# Shaping a nanobody against a DUF4298 protein

The target was a bacterial protein containing a DUF4298 domain. The site on it was largely helical, with a short loop, and mixed charged and polar side chains with alanines and larger hydrophobic residues.

Target sequence: MALLEKVRRLERYVQLTDGQVDDVLESTLDKMLERERQRLLRQQARLEAQIADFEARYGWNSEEFYHRFERGELGDDTDFVEWSATIEMLRDLQRTIDLLGGESTE

The binder was a nanobody, which started as: EVQLVESGGGLVQAGGSLRLFCAASGFSVSSYYMAWLRQAPGKRREWVALIYISGITSYAKSVKDRFTISRDNAKNTVSLQMNSLKPEDTAIYFCAKKPYVTAFEIDSWGQGTQVTVSS

Computed backbone of the complex, before any changes:
Amino acid sequence: MALLEKVRRLERYVQLTDGQVDDVLESTLDKMLERERQRLLRQQARLEAQIADFEARYGWNSEEFYHRFERGELGDDTDFVEWSATIEMLRDLQRTIDLLGGESTE
Amino acid sequence: EVQLVESGGGLVQAGGSLRLFCAASGFSVSSYYMAWLRQAPGKRREWVALIYISGITSYAKSVKDRFTISRDNAKNTVSLQMNSLKPEDTAIYFCAKKPYVTAFEIDSWGQGTQVTVSS
């Protein structure tokens, strides 16, 4: 059974009970969501450290670097490609973290 | 409502130290990139220091090793310790909340606090 189907079945079960689920089930779901959130926060910290290391090595703020790199002003040095990719991965990761916190916006 | 209030500015002699504070309300300082910027008369606003969500810090070259950004999650404040001050550090200092590490636009701003360094 695909993961999404399992989640949807659980959603329907909760709806049938009008939100009156067992305390153990609620606590288990809270722990699962928090565990995944903590995993993503650790990944965020690793990406931030990589970005900060590039800033220290080159003496550039990532905001200025990214702007210039996307305009083609810096060339394609392997470090710059990795720096840019790391910035983009961090941005995507932050969106995912926000979704798990229930703070996504439409 | 989101608010940022800077304090701690003043007049100080060159070589002296000063600590700036930014009190935040309406959001948690641990959930956003927080930054200090400054603007000297007749000059563009420039980045001074950034604290990442993870707590890692980054500094402009002109202030590296002299300035330290930190945050206090319990008090919901960000501070800037400024040591070995020079006349060129004279500026209005602003606390800012940034949505992303590469955002050109600042999500919100404080009113600023004046720092004046005399020779």

Every structure and every change in binding described here was predicted by computer, with nothing measured at the bench. Residues are numbered sequentially along each chain, not by an antibody scheme. Each mutant was built on the current lead, the best nanobody up to that point.

In the starting model, all three binding loops met the target. Y33 in CDR1 hydrogen-bonded to target E48 and Q94, CDR2 lay along the helix carrying target E48 and E55, and CDR3 reached target E63, Y66, I87 and R91.

## CDR2 and the glutamate-bearing helix

The first mutant combined Y to W at position 52, I to L at position 53 and S to L at position 54. The predicted verdict was a badly impaired binder. Y52 had rested against target E48 and hydrogen-bonded to target E55, S54 had hydrogen-bonded to that same E48, and I53 had only grazed the surface. The mutant could not be placed reliably, so added bulk and lost hydroxyls were only suspects.

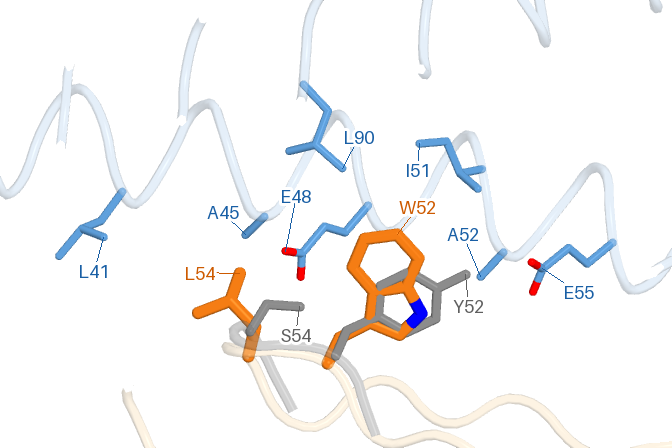
Y to W at position 52 and S to L at position 54 are overlaid on the earlier pose near target A45, E48 and E55, with old side chains gray, new ones orange and target residues blue. Dashes in these pictures mark polar contacts in a single prediction; the discussion ignores those that don't recur across predictions.

With Y to G at position 52, I to F at position 53 and T to A at position 102, predicted binding was far worse. Glycine removed the ring beside target E48, while alanine shortened a side chain that had nestled among target S62, E63, Y66 and I87. No dependable pose emerged, perhaps because both patches lost packing together.

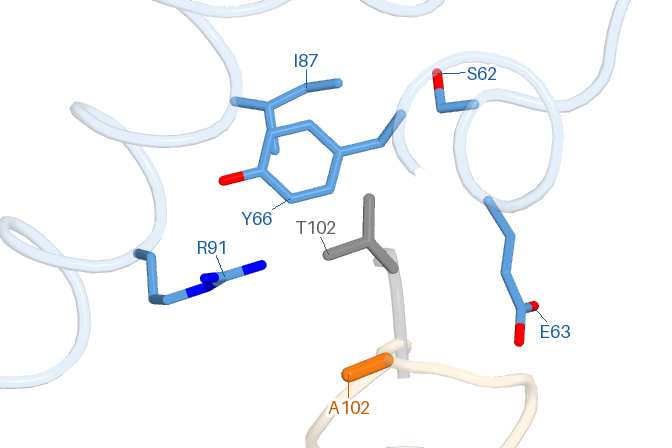
T to A at position 102 is overlaid on the earlier pose among target S62, E63, Y66 and I87.

Next came Y to I at position 52 alone, and computed affinity fell steeply. Isoleucine offered neither a flat ring to lay against target E48 nor a hydroxyl for target E55, and the nanobody's placement became uncertain.

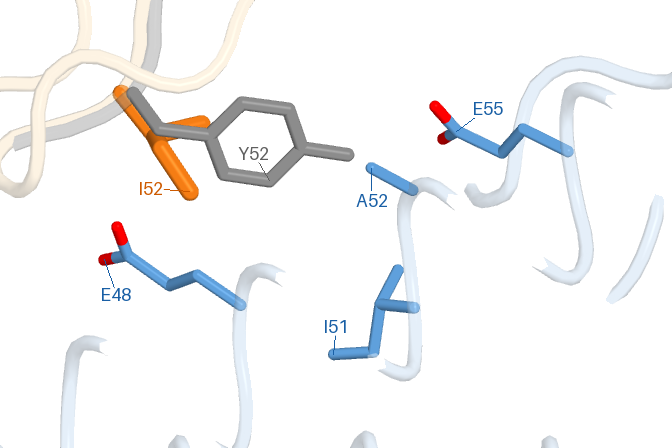
Y to I at position 52 is shown on the earlier pose beside target E48, I51, A52 and E55.

S to R at position 58 gave a much poorer binder in the prediction. Serine had hydrogen-bonded to target E55. Arginine can pair with glutamate, but no convincing complex formed, suggesting that its long side chain did not fit where serine already reached.

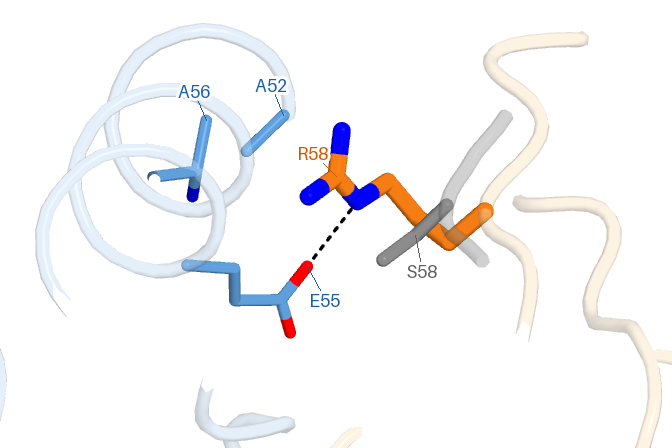
S to R at position 58 appears with target A52, E55 and A56.

Under Y to L at position 52, modelled binding was far worse, with no trustworthy pose. Like isoleucine, leucine apparently could not replace tyrosine against target E48 and E55, implying that hydrophobicity alone was insufficient.

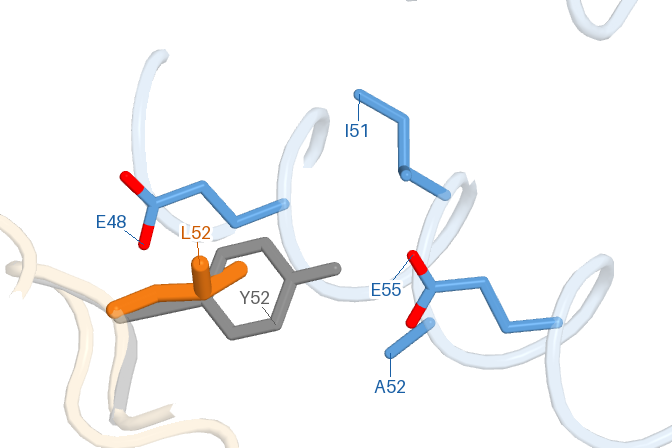
Y to L at position 52 is overlaid on the earlier pose near target E48, I51, A52 and E55.

Another mutant carried Y to F at position 33, Y to F at position 52 and T to F at position 102. Predicted affinity dropped sharply. The edits stripped the hydroxyls that Y33 had offered target E48 and Q94 and that Y52 had offered target E55, and put a large ring in threonine's place. Without a reliable structure, the blame could not be divided.

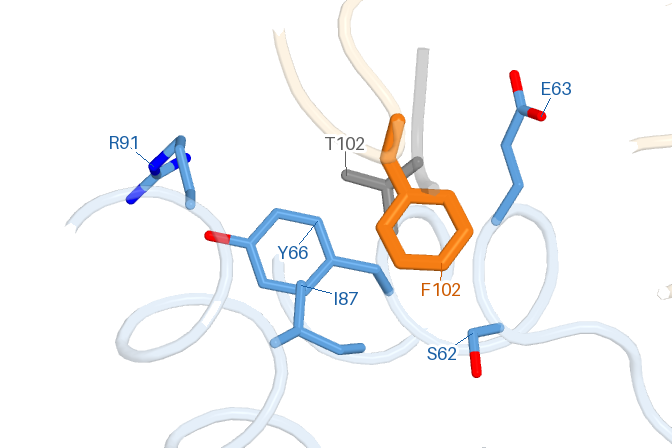
T to F at position 102 appears among target S62, E63, Y66, I87 and R91.

For S to K at position 58, the computed verdict was a severely impaired binder. Serine's hydrogen bond to target E55 gave way to no clear binding arrangement. As with arginine, length seemed to outweigh complementary charge.

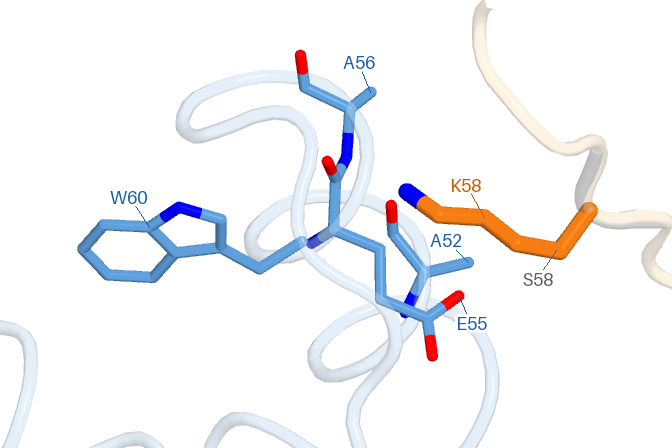
S to K at position 58 is shown on the earlier pose beside target A52, E55, A56 and W60.

With S to T at position 58, predicted binding was better. Threonine kept the hydrogen bond to target E55, while the nanobody's Y33 lost its packing against target Q94. Those contacts did not explain the gain, although threonine's branched side chain may have held the hydroxyl steadier. This mutant replaced the starting design as the current lead.

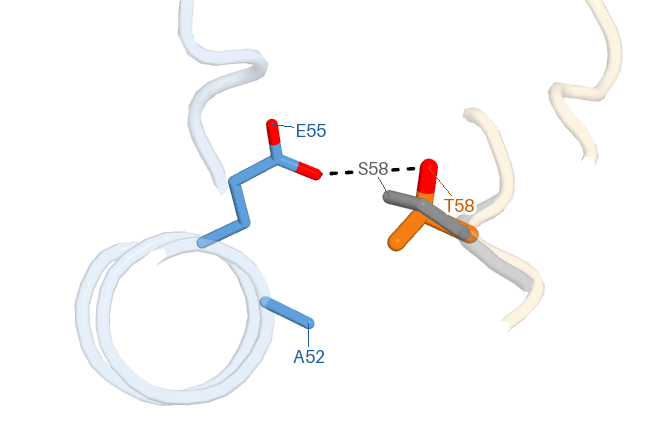
S to T at position 58 appears beside target A52 and E55.

Y to N at position 52, I to Q at position 53 and T to Y at position 58 came together, and expected affinity worsened greatly. In the current lead, Y52 lay against target E48, I51 and A52, I53 against target Q44, and T58 bonded to target E55. The mutant had no credible pose, plausibly because it lost a fitted ring at 52 and gained an oversized one at 58.

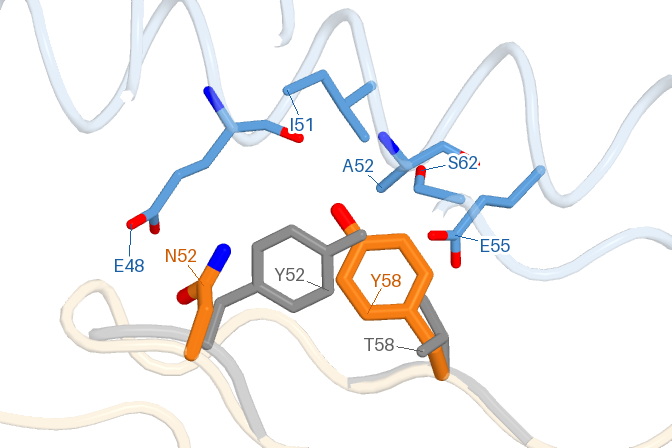
Y to N at position 52 and T to Y at position 58 are overlaid on the earlier pose near target E48, I51, A52 and E55.

## CDR3 and its neighbours across the helical face

Y to S at position 100, V to N at position 101 and T to Y at position 102 produced a weaker predicted binder. Y100 had leaned on target R91 and V101 on target L90, but their polar replacements made no lasting contact. The pose shifted, and Y102 touched target S62 and I87 without threonine's packing against target E63 and Y66. Reduced packing along the loop was a likely cause.

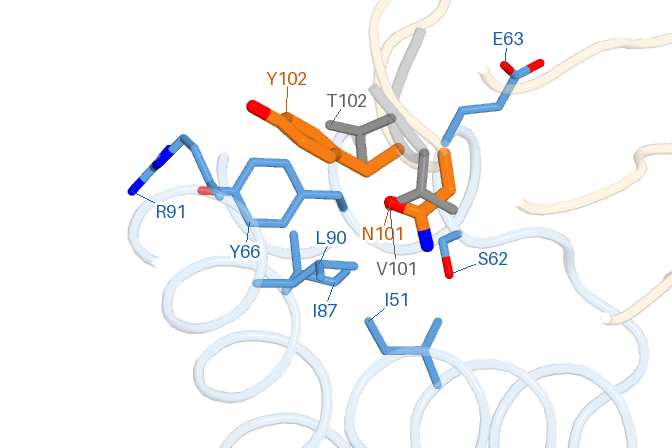
T to Y at position 102 and V to N at position 101 appear with target S62, E63, Y66, I87 and L90.

Under Y to F at position 52, P to K at position 99 and A to S at position 103, modelled binding improved. F52 gave up the hydrogen bond to target E55 but stayed against target E48, I51 and A52, so the hydroxyl appeared dispensable here. Where proline had only brushed target Q94, K99 formed a salt bridge with target D98. Y100 gained packing against target Q94, and S103, like alanine, skimmed target E63.

The new charge pair was an attractive explanation, though no edit was tested alone. All three were carried into the current lead.

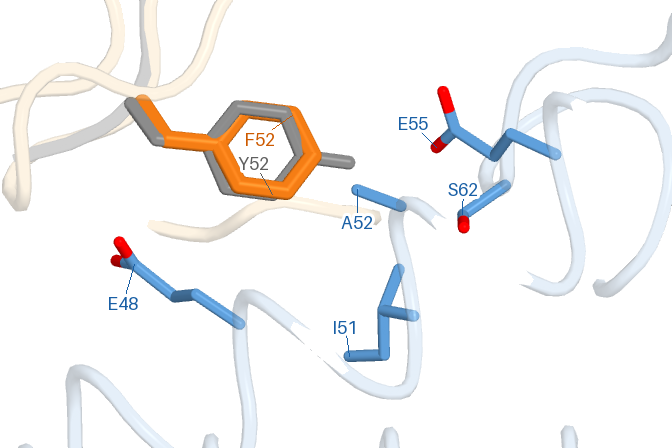
Y to F at position 52 appears beside target E48, I51, A52 and E55.

The next mutant had I to R at position 53, T to S at position 58 and F to D at position 104. Computed affinity was roughly maintained. R53 kept isoleucine's contact with target Q44, reached target Q94 and formed a salt bridge with target D98. Meanwhile K99 lost its own bridge to that aspartate and Y100 its packing against that glutamine, suggesting an exchange of partners with little net gain.

S58 still bonded to target E55 but no longer touched target A52. D104, replacing a marginal contact, made a backbone hydrogen bond to target E63 while bringing like charges close. The current lead stayed.

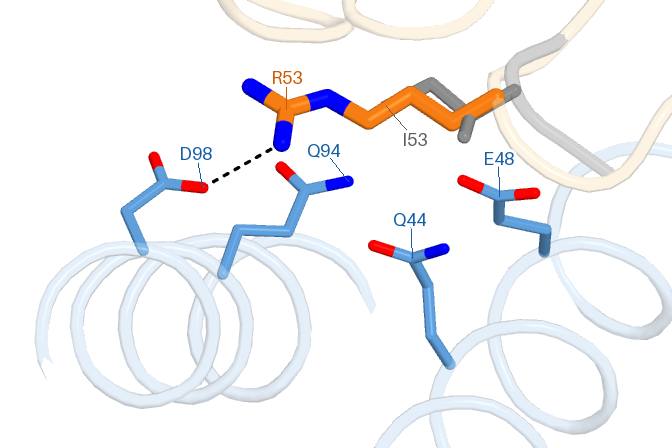
I to R at position 53 appears with target Q44, E48, Q94 and D98.

For S to Y at position 54, I to F at position 56 and V to W at position 101, the prediction was a heavily impaired binder. S54 had sat against target A45 and E48, I56 against target E48 and A49, and V101 against target I51 and L90. Large aromatics may have overfilled these spots, but there was no reliable pose to confirm it.

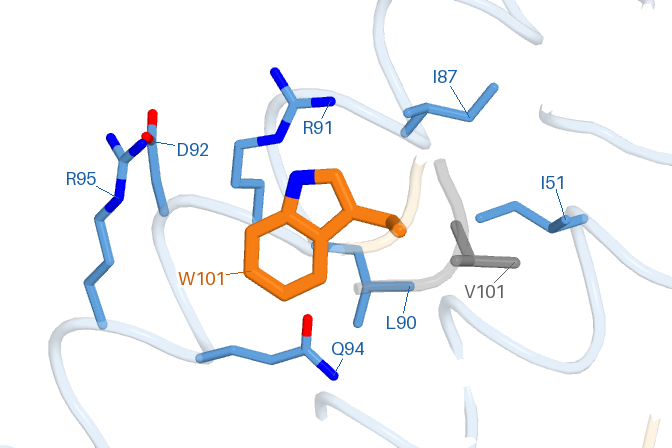
V to W at position 101 is overlaid on the earlier pose near target I51, I87, L90, R91 and Q94.

## Around the target's acidic residues

With S to D at position 54 alone, predicted binding was much worse. Serine had hydrogen-bonded to target E48, and aspartate probably repelled that glutamate. The nanobody shifted, with D54 finding a salt bridge to target R39 and a hydrogen bond to target Q43. In the move, Y33 lost its bond to target Q94, F52 left target I51 and I53 left target Q44. The new salt bridge evidently did not repay those losses.

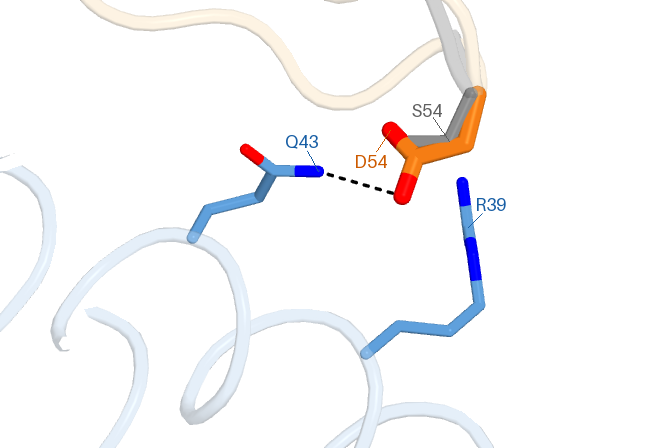
S to D at position 54 appears near target R39 and Q43, with the old binder laid onto the new pose.

After Y to K at position 32, Y to Q at position 100 and F to P at position 104, modelled affinity fell a long way. Position 32 had no stable target contact before or after, and position 104 remained peripheral. Q100 only grazed target R91 and Q94, where tyrosine had packed, and K99 lost its bridge to target D98. The missing ring may have mattered, as may proline's restriction of the loop.

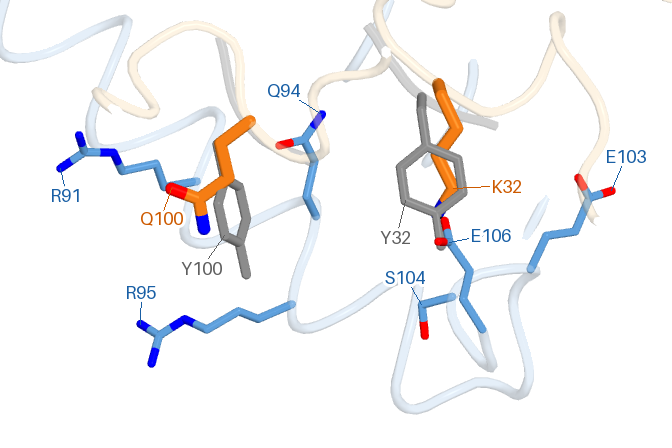
Y to Q at position 100 and Y to K at position 32 appear with target R91, Q94, R95, E103 and E106.

Y to S at position 32, K to T at position 99 and S to G at position 103 yielded a far poorer predicted binder, with no settled pose. Y32 and S103 had made little or no direct contact, whereas K99 had paired with target D98. Threonine could not supply that charge, and glycine may also have loosened CDR3.

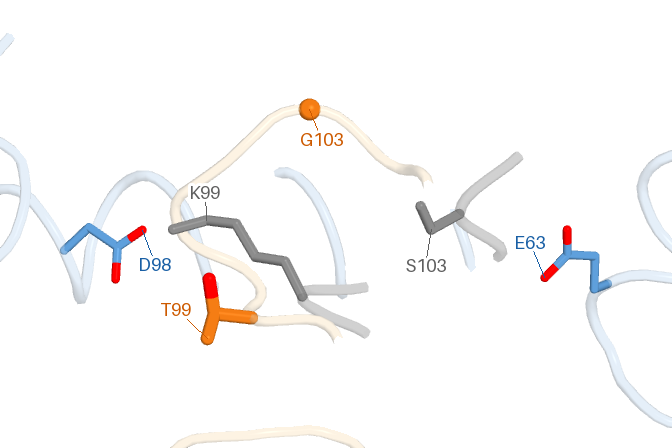
K to T at position 99 and S to G at position 103 are overlaid on the earlier pose near target E63 and D98.

Under F to S at position 52, computed binding was far worse. The ring had covered target E48, I51 and A52, and without it the nanobody could not be placed with confidence. Serine was presumably too small and polar for that surface.

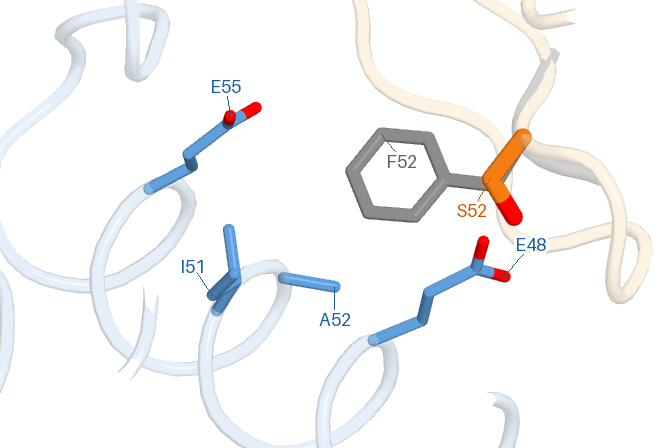
F to S at position 52 is shown on the earlier pose beside target E48, I51, A52 and E55.

## The patch around target Y66 and I87

I to V at position 56, T to V at position 102 and F to D at position 104 were tried together, and predicted affinity improved. V56 stayed against target E48 and exchanged target A49 for A52. V102 lost threonine's hydrogen bonds to target R91 but remained seated among target S62, E63, Y66 and I87. D104 only brushed target H67, replacing an equally marginal phenylalanine.

Valine has nearly threonine's shape and may have suited this partly hydrophobic patch better, though its contribution was not isolated. The mutant became the current lead.

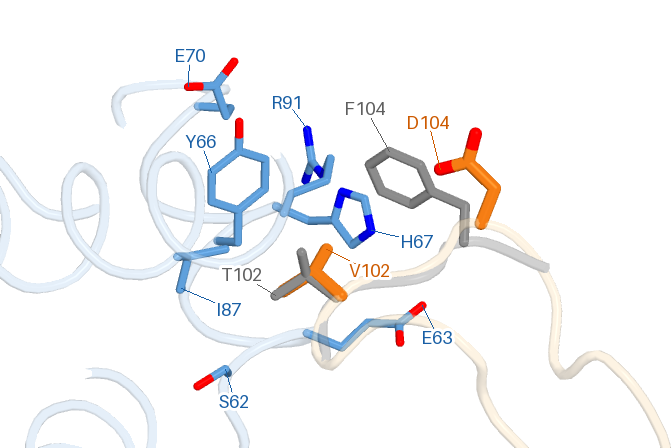
T to V at position 102 and F to D at position 104 appear with target S62, E63, Y66, H67, I87 and R91.

For F to Y at position 52, I to R at position 53 and V to T at position 102, the predicted verdict was a greatly impaired binder. Each new side chain gained a polar partner on the target: Y52 found E55, R53 found D98 and T102 found R91. However, Y33 and V56 lost packing against target E48, positions 52 and 56 lost target A52, and the nanobody's D104 came close to the like charge of target E63. The added bonds seemingly could not offset a looser fit and that repulsion.

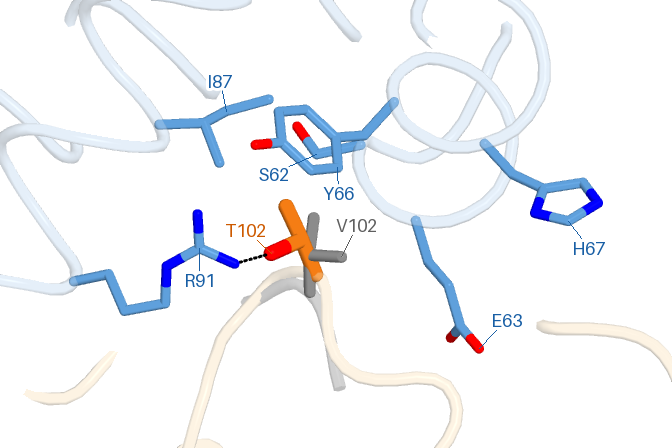
V to T at position 102 appears among target S62, E63, Y66, I87 and R91.

## The interface as a whole

The best design overall combined S to T at position 58, Y to F at position 52, P to K at position 99, A to S at position 103, I to V at position 56, T to V at position 102 and F to D at position 104. Its predicted binding was far better than the starting design's, and its interface was modelled with confidence.

Final sequence: EVQLVESGGGLVQAGGSLRLFCAASGFSVSSYYMAWLRQAPGKRREWVALIFISGVTTYAKSVKDRFTISRDNAKNTVSLQMNSLKPEDTAIYFCAKKKYVVSDEIDSWGQGTQVTVSS

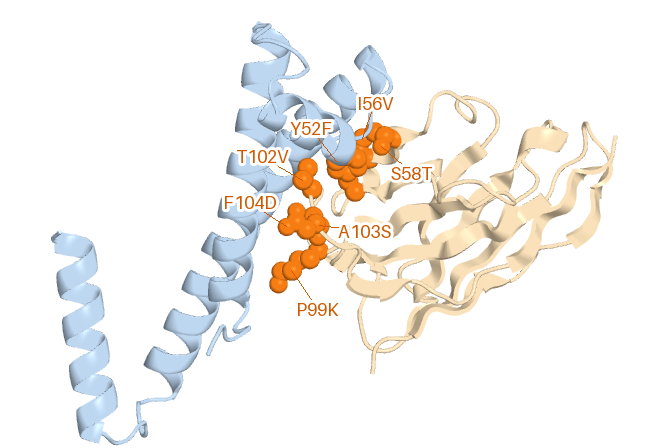
The whole final complex shows the target in pale blue and the binder in pale orange, with side chains that differ from the start as orange spheres.

Along the target's E48 helix, the predictions favored a six-membered aromatic ring at binder position 52, with phenylalanine sufficient to cover target E48, I51 and A52. Around it they favored hydroxyl groups, with Y33 and S54 bonding to target E48 and T58 to target E55. The single edits argued against aliphatic or small residues at 52, a negative charge at 54 and long, positive side chains at 58.

Elsewhere the evidence came from combined edits and was less decisive. The predictions favored a lysine at 99 for target D98, an aromatic at 100 against target R91 and Q94, and compact hydrophobic residues at 56, 101 and 102, where every mutant carrying a large ring fared worse. The nanobody's K98, never edited, supplied a salt bridge to target E63. Overall, the models favored side chains sized to the surface, and extra hydrogen bonds or salt bridges brought no predicted benefit when existing packing was lost along the way.